# Mutating a nanobody against a beta-lactamase hydrolase-family protein

Target, a beta-lactamase hydrolase-family protein from Alteromonadales: MRWFSFAAALTLMPMAHAALPDMTPVQDIRAFQTVSPSLLTAGLPMPADFARLHQAGVEVVINLMPDSSNKAYSNEAELVTDAGMVYVAIPVDWQNPTTDDVDAFFNVMSRYQDKTVLVHCLANFRASAFVYLYQWAQAEQGDKPEMAAVMAPWGDLEQSLKEYPQWAALIEKVKAQRGQ

Starting nanobody, numbered sequentially rather than by an antibody scheme: QVQLVESGGGPVEAGGSLRLSCAASGRTSGAYYMAWFRQAPGKEREFLSVLSGKGRLLSIADSVKGRFTMSRDPAKITVYLQMNGLKPEDTAVYYCAASFVYIATGEITAEDFDDWGQGTQVTVSS

The two are predicted to dock like this:
């Protein structure tokens, strides 16, 4: 007499989650980068890209380009809001980025912390740096983000930060003020 | 932080005109978004108009479109509100406001601005 014990297979039903955003339609935006499922950085989108960003699940667009940039759209606020997203402008001077700019950015990020956010500038230098500083300030000591990964648009960071010492100085100053 | 001082308010007859000024000082960085609001007795502050740092019109409230014109002196951080065709319902305290951040959600509110002037009274008589 052989007794076969039927082990009850526990079917692990996957918990129903909202589908992760599919960024395939917007991957060709200049220097596009997925930092997390809800946090994206890029260079300047084309006007038609804003509708695609919303369709991909983006809810908030933060533009760090100064008003004086000849590449800036005069109607970006309308392009973004007509697509069904929130538009935020925080003009950051490339030559003189400030801790006030970073503080304003952190306040906006906190306000929209439950939203899918795109942060953009012209080439994703300002955007990736500001997002790096935000994630660094939010993270516990053992979970600090990798600078080279988040700031990948900068290429060789050691060389780039030597070339742009005002950005190296900003990063040091923010880390000193926000350090745990 | 920006210090803001409004001027040019006062009594005016219905159909008349006034020009308000807002002088800014203490600016330390980048462009400021500058706006006009007003507050009628017993009401919340109402958004009127906002300019970018270069003086570009970003938004104007429908209630004043065609009667009010906002402008900026590009050489100074001074904004103006030209008010034409004034009505008794335009009676309010008029406020200048400034922020480093511009947020467009389809509704611009007082909470979107960090720095405020003391206000200037406009009283429109019938």
């Amino acid at each position: 007499m052989r007794w076969f014990s039927f082990a009850a297979a526990l079917t692990l039903m996957p918990m129903a989650h909202a589908a992760l955003p599919d960024m395939t339609p917007v991957q060709d935006i200049r220097a596009f980068q997925t930092v997390s499922p809800s946090l994206l950085t890029a260079g300047l989108p084309m006007p038609a890209d804003f509708a695609r960003l919303h369709q991909a699940g983006v809810e908030v667009v933060i533009n760090l380009m100064p008003d004086s940039s000849n590449k800036a759209y005069s109607n970006e606020a309308e392009l973004v809001t007509d697509a069904g997203m929130v538009y935020v402008a925080i003009p950051v001077d490339w030559q003189n980025p400030t801790t006030d700019d970073v503080d304003a950015f952190f306040n906006v990020m906190s306000r929209y912390q439950d939203k899918t956010v795109l942060v953009h500038c012209l080439a994703n230098f300002r955007a990736s740096a500001f997002v790096y500083l935000y994630q660094w300030a939010q993270a516990e000591q053992g979970d600090k983000p990798e600078m080279a990964a988040v700031m990948a648009p900068w290429g060789d960071l050691e060389q780039s930060l030597k070339e742009y010492p005002q950005w190296a100085a900003l990063i040091e100053k923010v880390k000193a003020q926000r350090g745990q | 932080q920006v210090q803001l001082v409004e001027s040019g308010g006062g009594p005016v007859e219905a159909g008349g005109s006034l020009r308000l000024s807002c002088a800014a000082s203490g600016r330390t960085s980048g462009a400021y978004y500058m706006a006009w609001f007003r507050q009628a007795p017993g009401k919340e502050r109402e958004f009127l108009s906002v300019l970018s740092g270069k003086g570009r019109l970003l938004s104007i409230a429908d209630s004043v479109k065609g009667r009010f014109t906002m402008s900026r002196d590009p050489a100074k951080i001074t904004v103006y509100l030209q008010m034409n065709g004034l009505k008794p319902e335009d009676t309010a305290v008029y406020y200048c406001a400034a922020s480093f951040v511009y947020i467009a959600t389809g509704e611009i509110t007082a909470e979107d601005f960090d720095d405020w002037g003391q206000g200037t009274q406009v009283t429109v008589s019938s």

Every structure and binding outcome here comes from computation, not from experiment.

## Step 1: S52R

Q: Characterise the predicted binding outcome of S52R.

A: Greatly impaired binding. In the starting design, our first reference, binder Ser52 in CDR2 hydrogen-bonds to Asp67 on a target loop. With arginine, the model cannot place the binder confidently. The charge complements aspartate, so length may be the problem.

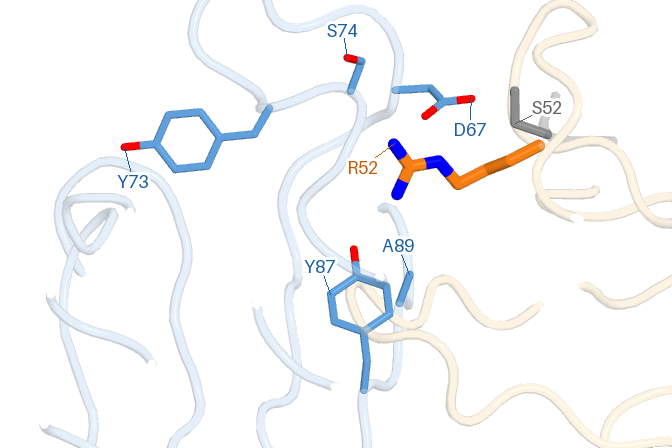
S52R overlaid on the reference pose near target Asp67 and Ser74, with the old side chain gray, the new one orange and target residues blue. Throughout, dashed lines are the polar contacts of just the one model drawn; the description keeps to bonds found in a majority of the models.

## Step 2: G53Y

Q: Would you expect G53Y to destabilise the complex?

A: Yes, it is predicted to. Binder Gly53 in CDR2 hydrogen-bonds to target Asp67 through its backbone, while the tyrosine variant has no reliable pose. A large ring may crowd this close approach.

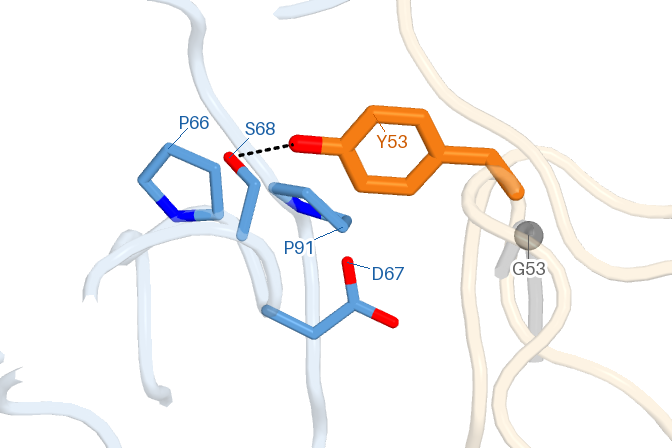
G53Y beside target Pro66, Asp67 and Ser68.

## Step 3: S29E + Y33H + Y102G

Q: Is this variant worse at binding than the reference?

A: Yes, it is predicted to be far worse. In the binder's CDR1, Ser29 has no steady contact and Tyr33 rests on target Pro91. Its CDR3 Tyr102 packs against target Tyr87 and pairs backbones with Ala89, both on a strand. The variant's placement is uncertain. Glycine removes a ring and may loosen that pairing, but no mutation is isolated.

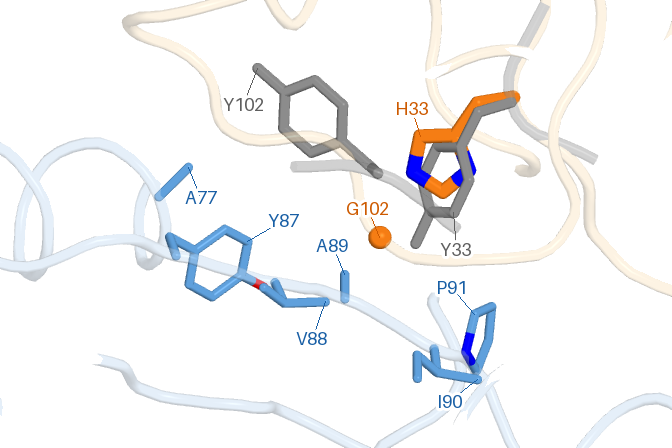
Y102G and Y33H overlaid on the reference pose near target Tyr87, Ala89 and Pro91.

## Step 4: I103F

Q: What is the expected binding outcome of I103F?

A: Probably diminished binding. Binder Ile103 in CDR3 packs against Val88 of the target strand, whereas phenylalanine yields no dependable pose. Both are hydrophobic, suggesting that shape matters: beta-branched isoleucine suits an extended backbone, and a ring may not fit.

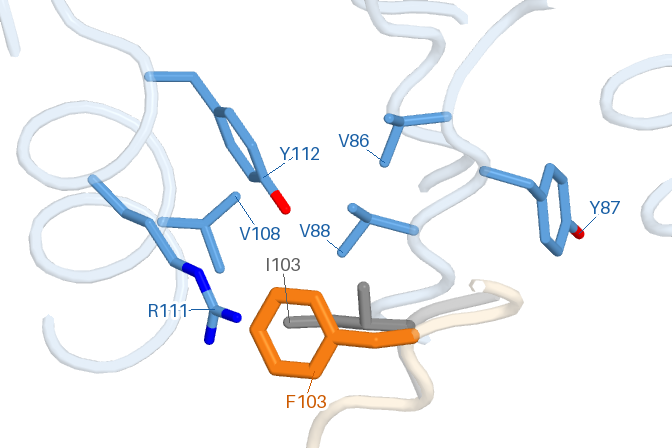
I103F near target Val88, Val108 and Tyr112.

## Step 5: A31V + Y33L + Y102G

Q: Characterise the predicted binding outcome of A31V + Y33L + Y102G.

A: Severely impaired binding. Binder Ala31 in CDR1 only grazes target Pro91, but the other mutations again remove the rings lying on target Pro91 and Tyr87. No trustworthy pose emerges. Y102G is shared with step 3, yet both variants also replace binder Tyr33, so either loss could be responsible.

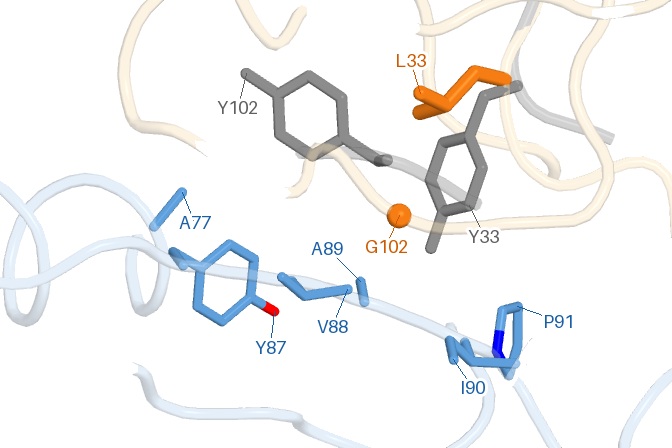
Y102G and Y33L overlaid on the reference pose near target Tyr87, Ala89 and Pro91.

## Step 6: T105G

Q: Would you expect T105G to destabilise the complex?

A: No, it is predicted to stabilise it greatly, and becomes the reference. Binder Thr105 in CDR3 packs on target Val86, while glycine merely brushes Thr81, Met85 and Val86. Lighter contact does not explain the gain. Glycine may let CDR3 turn with less strain at the end of the target strand.

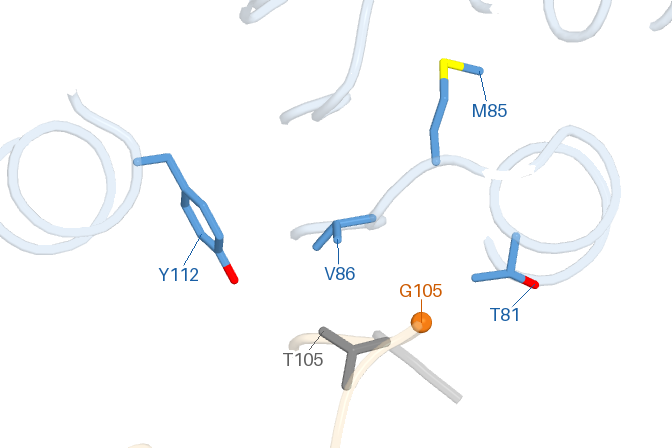
T105G near target Thr81, Met85 and Val86.

## Step 7: F100V + Y102I

Q: Is this variant worse at binding than the reference?

A: Yes, it is computed to be worse. In CDR3, binder Phe100 packs on target Asp100, but valine only skims target Ala89, Ile90 and Pro91. Binder Ile102 keeps the backbone bond to target Ala89 without packing on Tyr87, and binder Val101 loses target Val108. New hydrogen bonds from binder Gly53 and Lys54 to target Asp67, and from binder Glu107 to target Arg111, apparently cannot offset the lost packing.

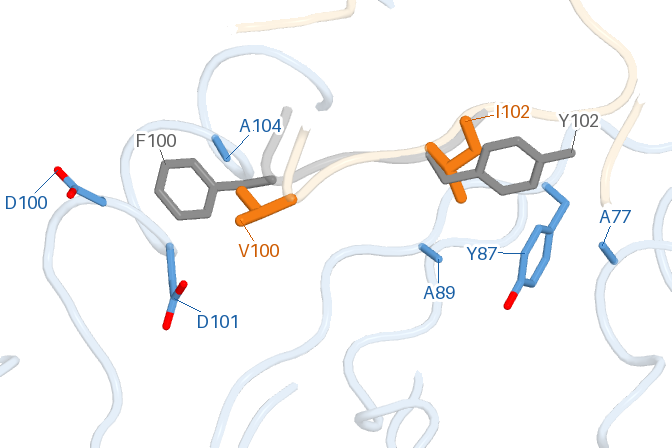
Y102I and F100V near target Tyr87, Ala89 and Asp100.

## Step 8: S52N + G53S + G106S

Q: What is the expected binding outcome of S52N + G53S + G106S?

A: Probably improved binding, and all three mutations enter the reference. Binder Ser52 has only slight contact with target Asp67 by this stage, whereas asparagine hydrogen-bonds to it and packs against it. Binder Ser53 grazes Asp67 as glycine does, and Ser106 in CDR3 gains a faint contact with target Arg111. The amide's extra reach is a plausible cause, though it is not tested alone.

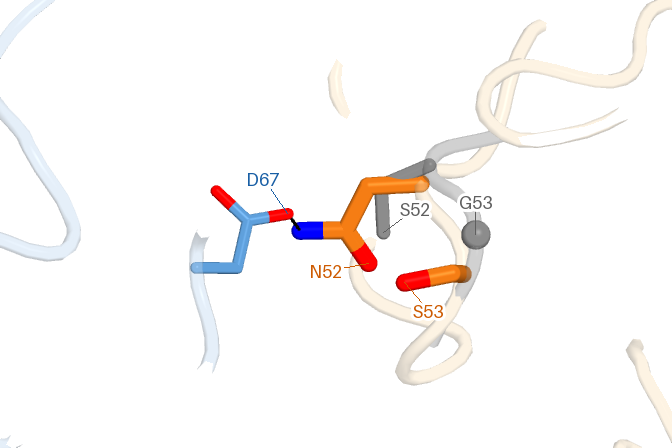
S52N and G53S beside target Asp67.

## Step 9: K54R + A104E

Q: Characterise the predicted binding outcome of K54R + A104E.

A: Greatly impaired binding. Binder Lys54 in CDR2 lightly touches target Asp67 and Ser68, and arginine packs on Asp67. In CDR3, binder Ala104 both packs on target Tyr87 and pairs backbones with it. Glutamate keeps the pairing but packs on Thr81, in a target helix, instead. This step cannot separate the two effects.

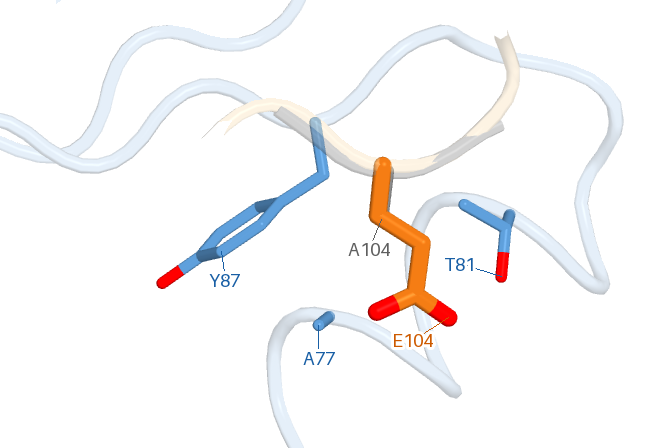
A104E near target Ala77, Thr81 and Tyr87.

## Step 10: Y102A + A104Y

Q: Would you expect Y102A + A104Y to destabilise the complex?

A: Yes, severely, according to the prediction. Binder Tyr102 and Ala104 both pack on target Tyr87 and hydrogen-bond to the strand's backbone. Swapping them leaves the pose unresolved. The swap may open a gap at binder position 102 while crowding 104.

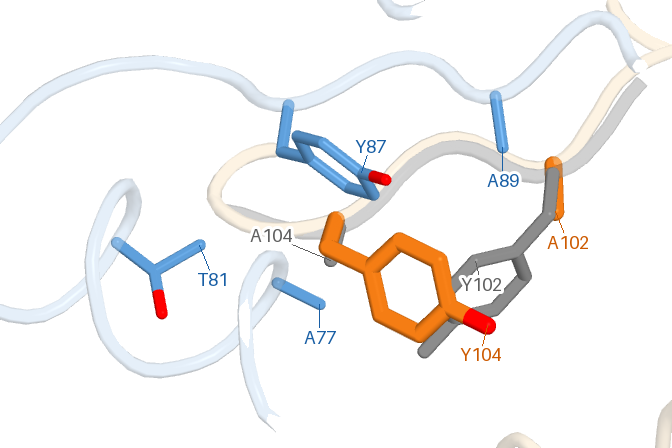
A104Y and Y102A near target Thr81, Tyr87 and Ala89.

## Step 11: K54R

Q: Is the K54R variant worse at binding than the reference?

A: No, it is predicted to be about equivalent, so the reference keeps lysine. Binder Arg54 packs on target Asp67 and Ser68, which lysine only brushes. The charge is unchanged, and the closer contact brings no evident benefit.

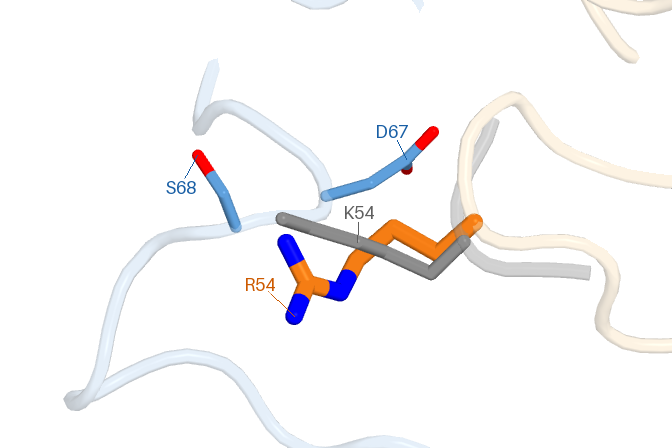
K54R beside target Asp67 and Ser68.

## Step 12: S53T + I103R + D112N

Q: What is the expected binding outcome of S53T + I103R + D112N?

A: Probably much diminished binding. In the reference, binder Ser53 grazes target Asp67, binder Ile103 packs on target Val88, and binder Asp112 in CDR3 forms a salt bridge with target Arg111. The variant cannot be positioned with confidence. Putting a charge against valine and neutralising the bridge could each contribute.

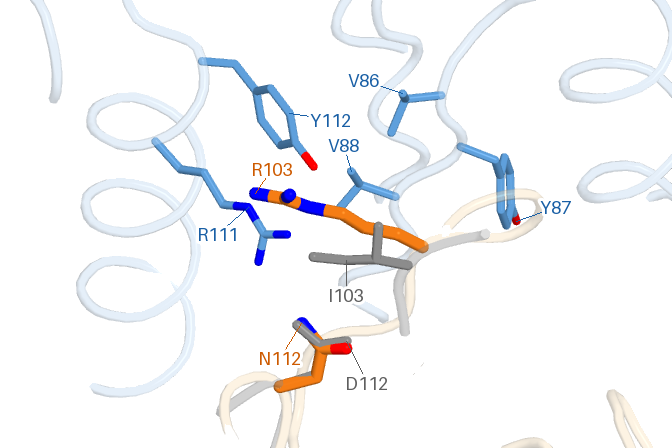
I103R and D112N overlaid on the reference pose near target Val88 and Arg111.

## Step 13: A104E

Q: Characterise the predicted binding outcome of A104E.

A: Greatly impaired binding, enough to account for step 9. Binder Glu104 again keeps its backbone bond to target Tyr87 but shifts its packing to Thr81, and binder Arg56 in CDR2 stops packing on target Ser74. A long, charged side chain seems ill suited to the space where alanine's methyl sits.

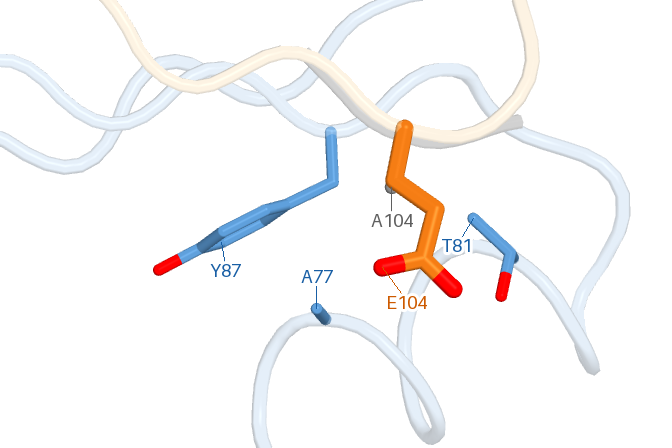
A104E near target Ala77, Thr81 and Tyr87.

## Step 14: L58T + Y102M + A104S

Q: Would you expect L58T + Y102M + A104S to destabilise the complex?

A: Yes, a large destabilisation is predicted. Binder position 58 in CDR2 makes no lasting contact either way, and Ser104 retains alanine's contacts with target Tyr87. Binder Met102 keeps the backbone bond to target Ala89 but loses the packing on Tyr87. Binder Arg56 also loses its hydrogen bond to the target Ser74 backbone, and binder Phe100 leaves target Asp100. The missing ring is a suspect, though not isolated.

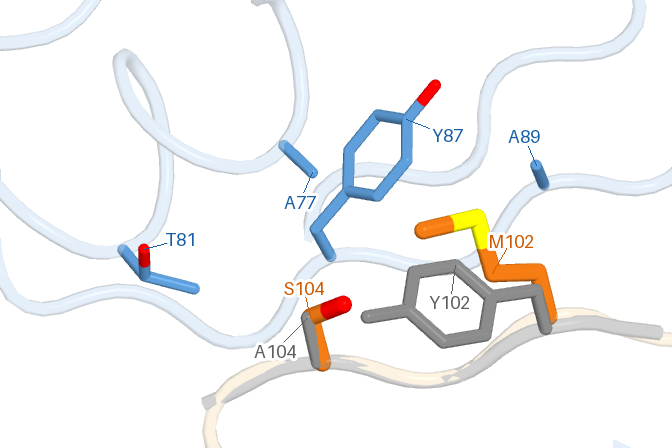
A104S and Y102M near target Thr81, Tyr87 and Ala89.

## Step 15: Y32H + S106V

Q: Is this variant worse at binding than the reference?

A: No, it is predicted to be better, and becomes the reference. Binder Tyr32 in CDR1 hydrogen-bonds to target Asp67 and packs on Asp67 and Pro91. Histidine still packs on Pro91 but hydrogen-bonds to that residue's backbone and to target Asp101 instead. Binder Val106 lightly touches target Val86, Arg111 and Tyr112, where serine reaches only Arg111. Either mutation could supply the gain.

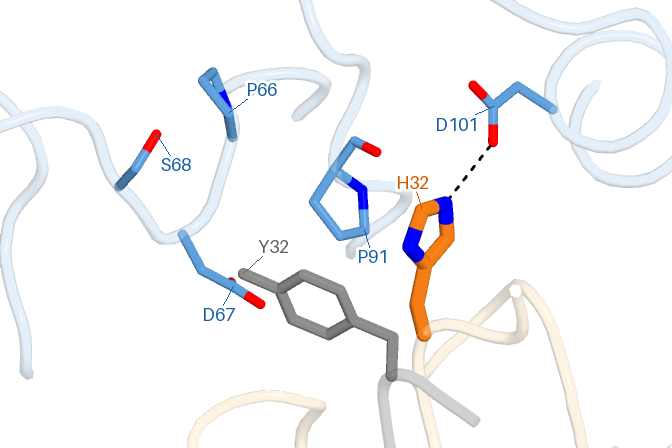
Y32H near target Asp67, Pro91 and Asp101.

## Step 16: H32A

Q: What is the expected binding outcome of H32A?

A: Probably diminished binding. Alanine loses all of binder His32's contacts with target Pro91 and Asp101. Binder Phe100 and Val101 also stop packing on target Asp100 and Val108, respectively. The histidine ring thus appears both to engage the target and to steady CDR3.

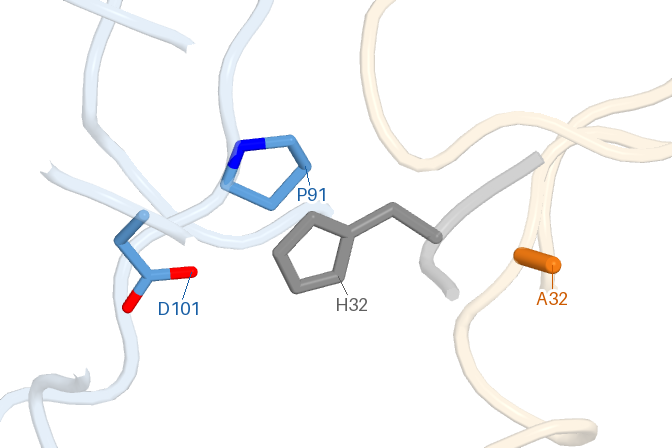
H32A near target Pro91 and Asp101.

## Step 17: R56E + A104S + D112R

Q: Characterise the predicted binding outcome of R56E + A104S + D112R.

A: Severely impaired binding. Binder Glu56 loses arginine's hydrogen bond and packing with target Ser74. Binder Ser104 keeps only the backbone bond to target Tyr87, and binder His32 loses its bond to target Asp101. Binder Arg112 puts a positive charge near target Arg111 in place of the salt bridge. Repulsion likely contributes, but the three effects are entangled.

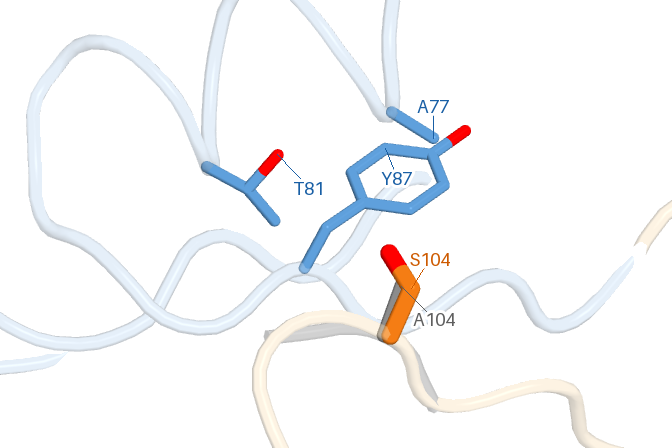
A104S near target Ala77, Thr81 and Tyr87.

## What this target wants

The best design comes from step 15 and is predicted to bind far better than the start, with a confidently modelled interface. It carries Y32H + S52N + G53S + T105G + G106V.

Final sequence: QVQLVESGGGPVEAGGSLRLSCAASGRTSGAHYMAWFRQAPGKEREFLSVLNSKGRLLSIADSVKGRFTMSRDPAKITVYLQMNGLKPEDTAVYYCAASFVYIAGVEITAEDFDDWGQGTQVTVSS

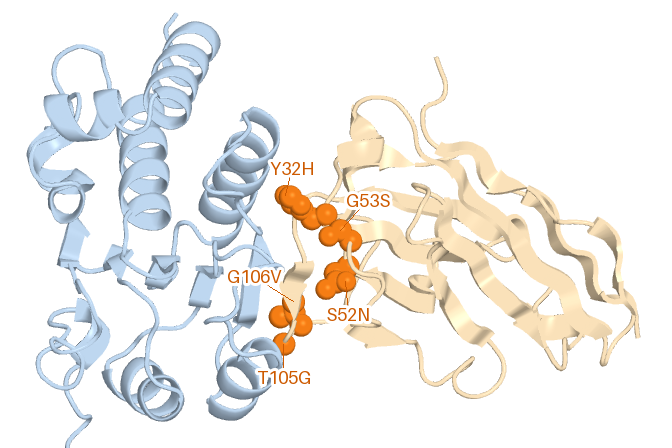
The final complex, with the target pale blue, the binder pale orange and side chains that differ from the start as orange spheres.

The predictions favor a CDR3 that pairs with the target strand, through backbone bonds from binder Tyr102 and Ala104 to target Ala89 and Tyr87. They favor a ring at binder position 102, branched aliphatic residues at 101 and 103 against target Ile90, Val108 and Val88, alanine at 104 and glycine at 105. Every variant lacking Tyr102 fares worse, although each carries other mutations.

Around this core, the preferred design keeps binder His32 and Tyr33 on target Pro91, with His32 also reaching Asp101. Compact polar residues at binder positions 52 and 53 suit the target Asp67 loop, and lysine or arginine serves at 54. Binder Arg56 holds target Ser74, and binder Phe100 packs on target Asp100. Salt bridges join binder Arg27 to target Asp100 and binder Asp112 to target Arg111.

The predictions argue against arginine at binder position 52, tyrosine at 53, phenylalanine at 103, glutamate at 104 and alanine at 32. Combined mutations also suggest avoiding a positive charge facing target Arg111.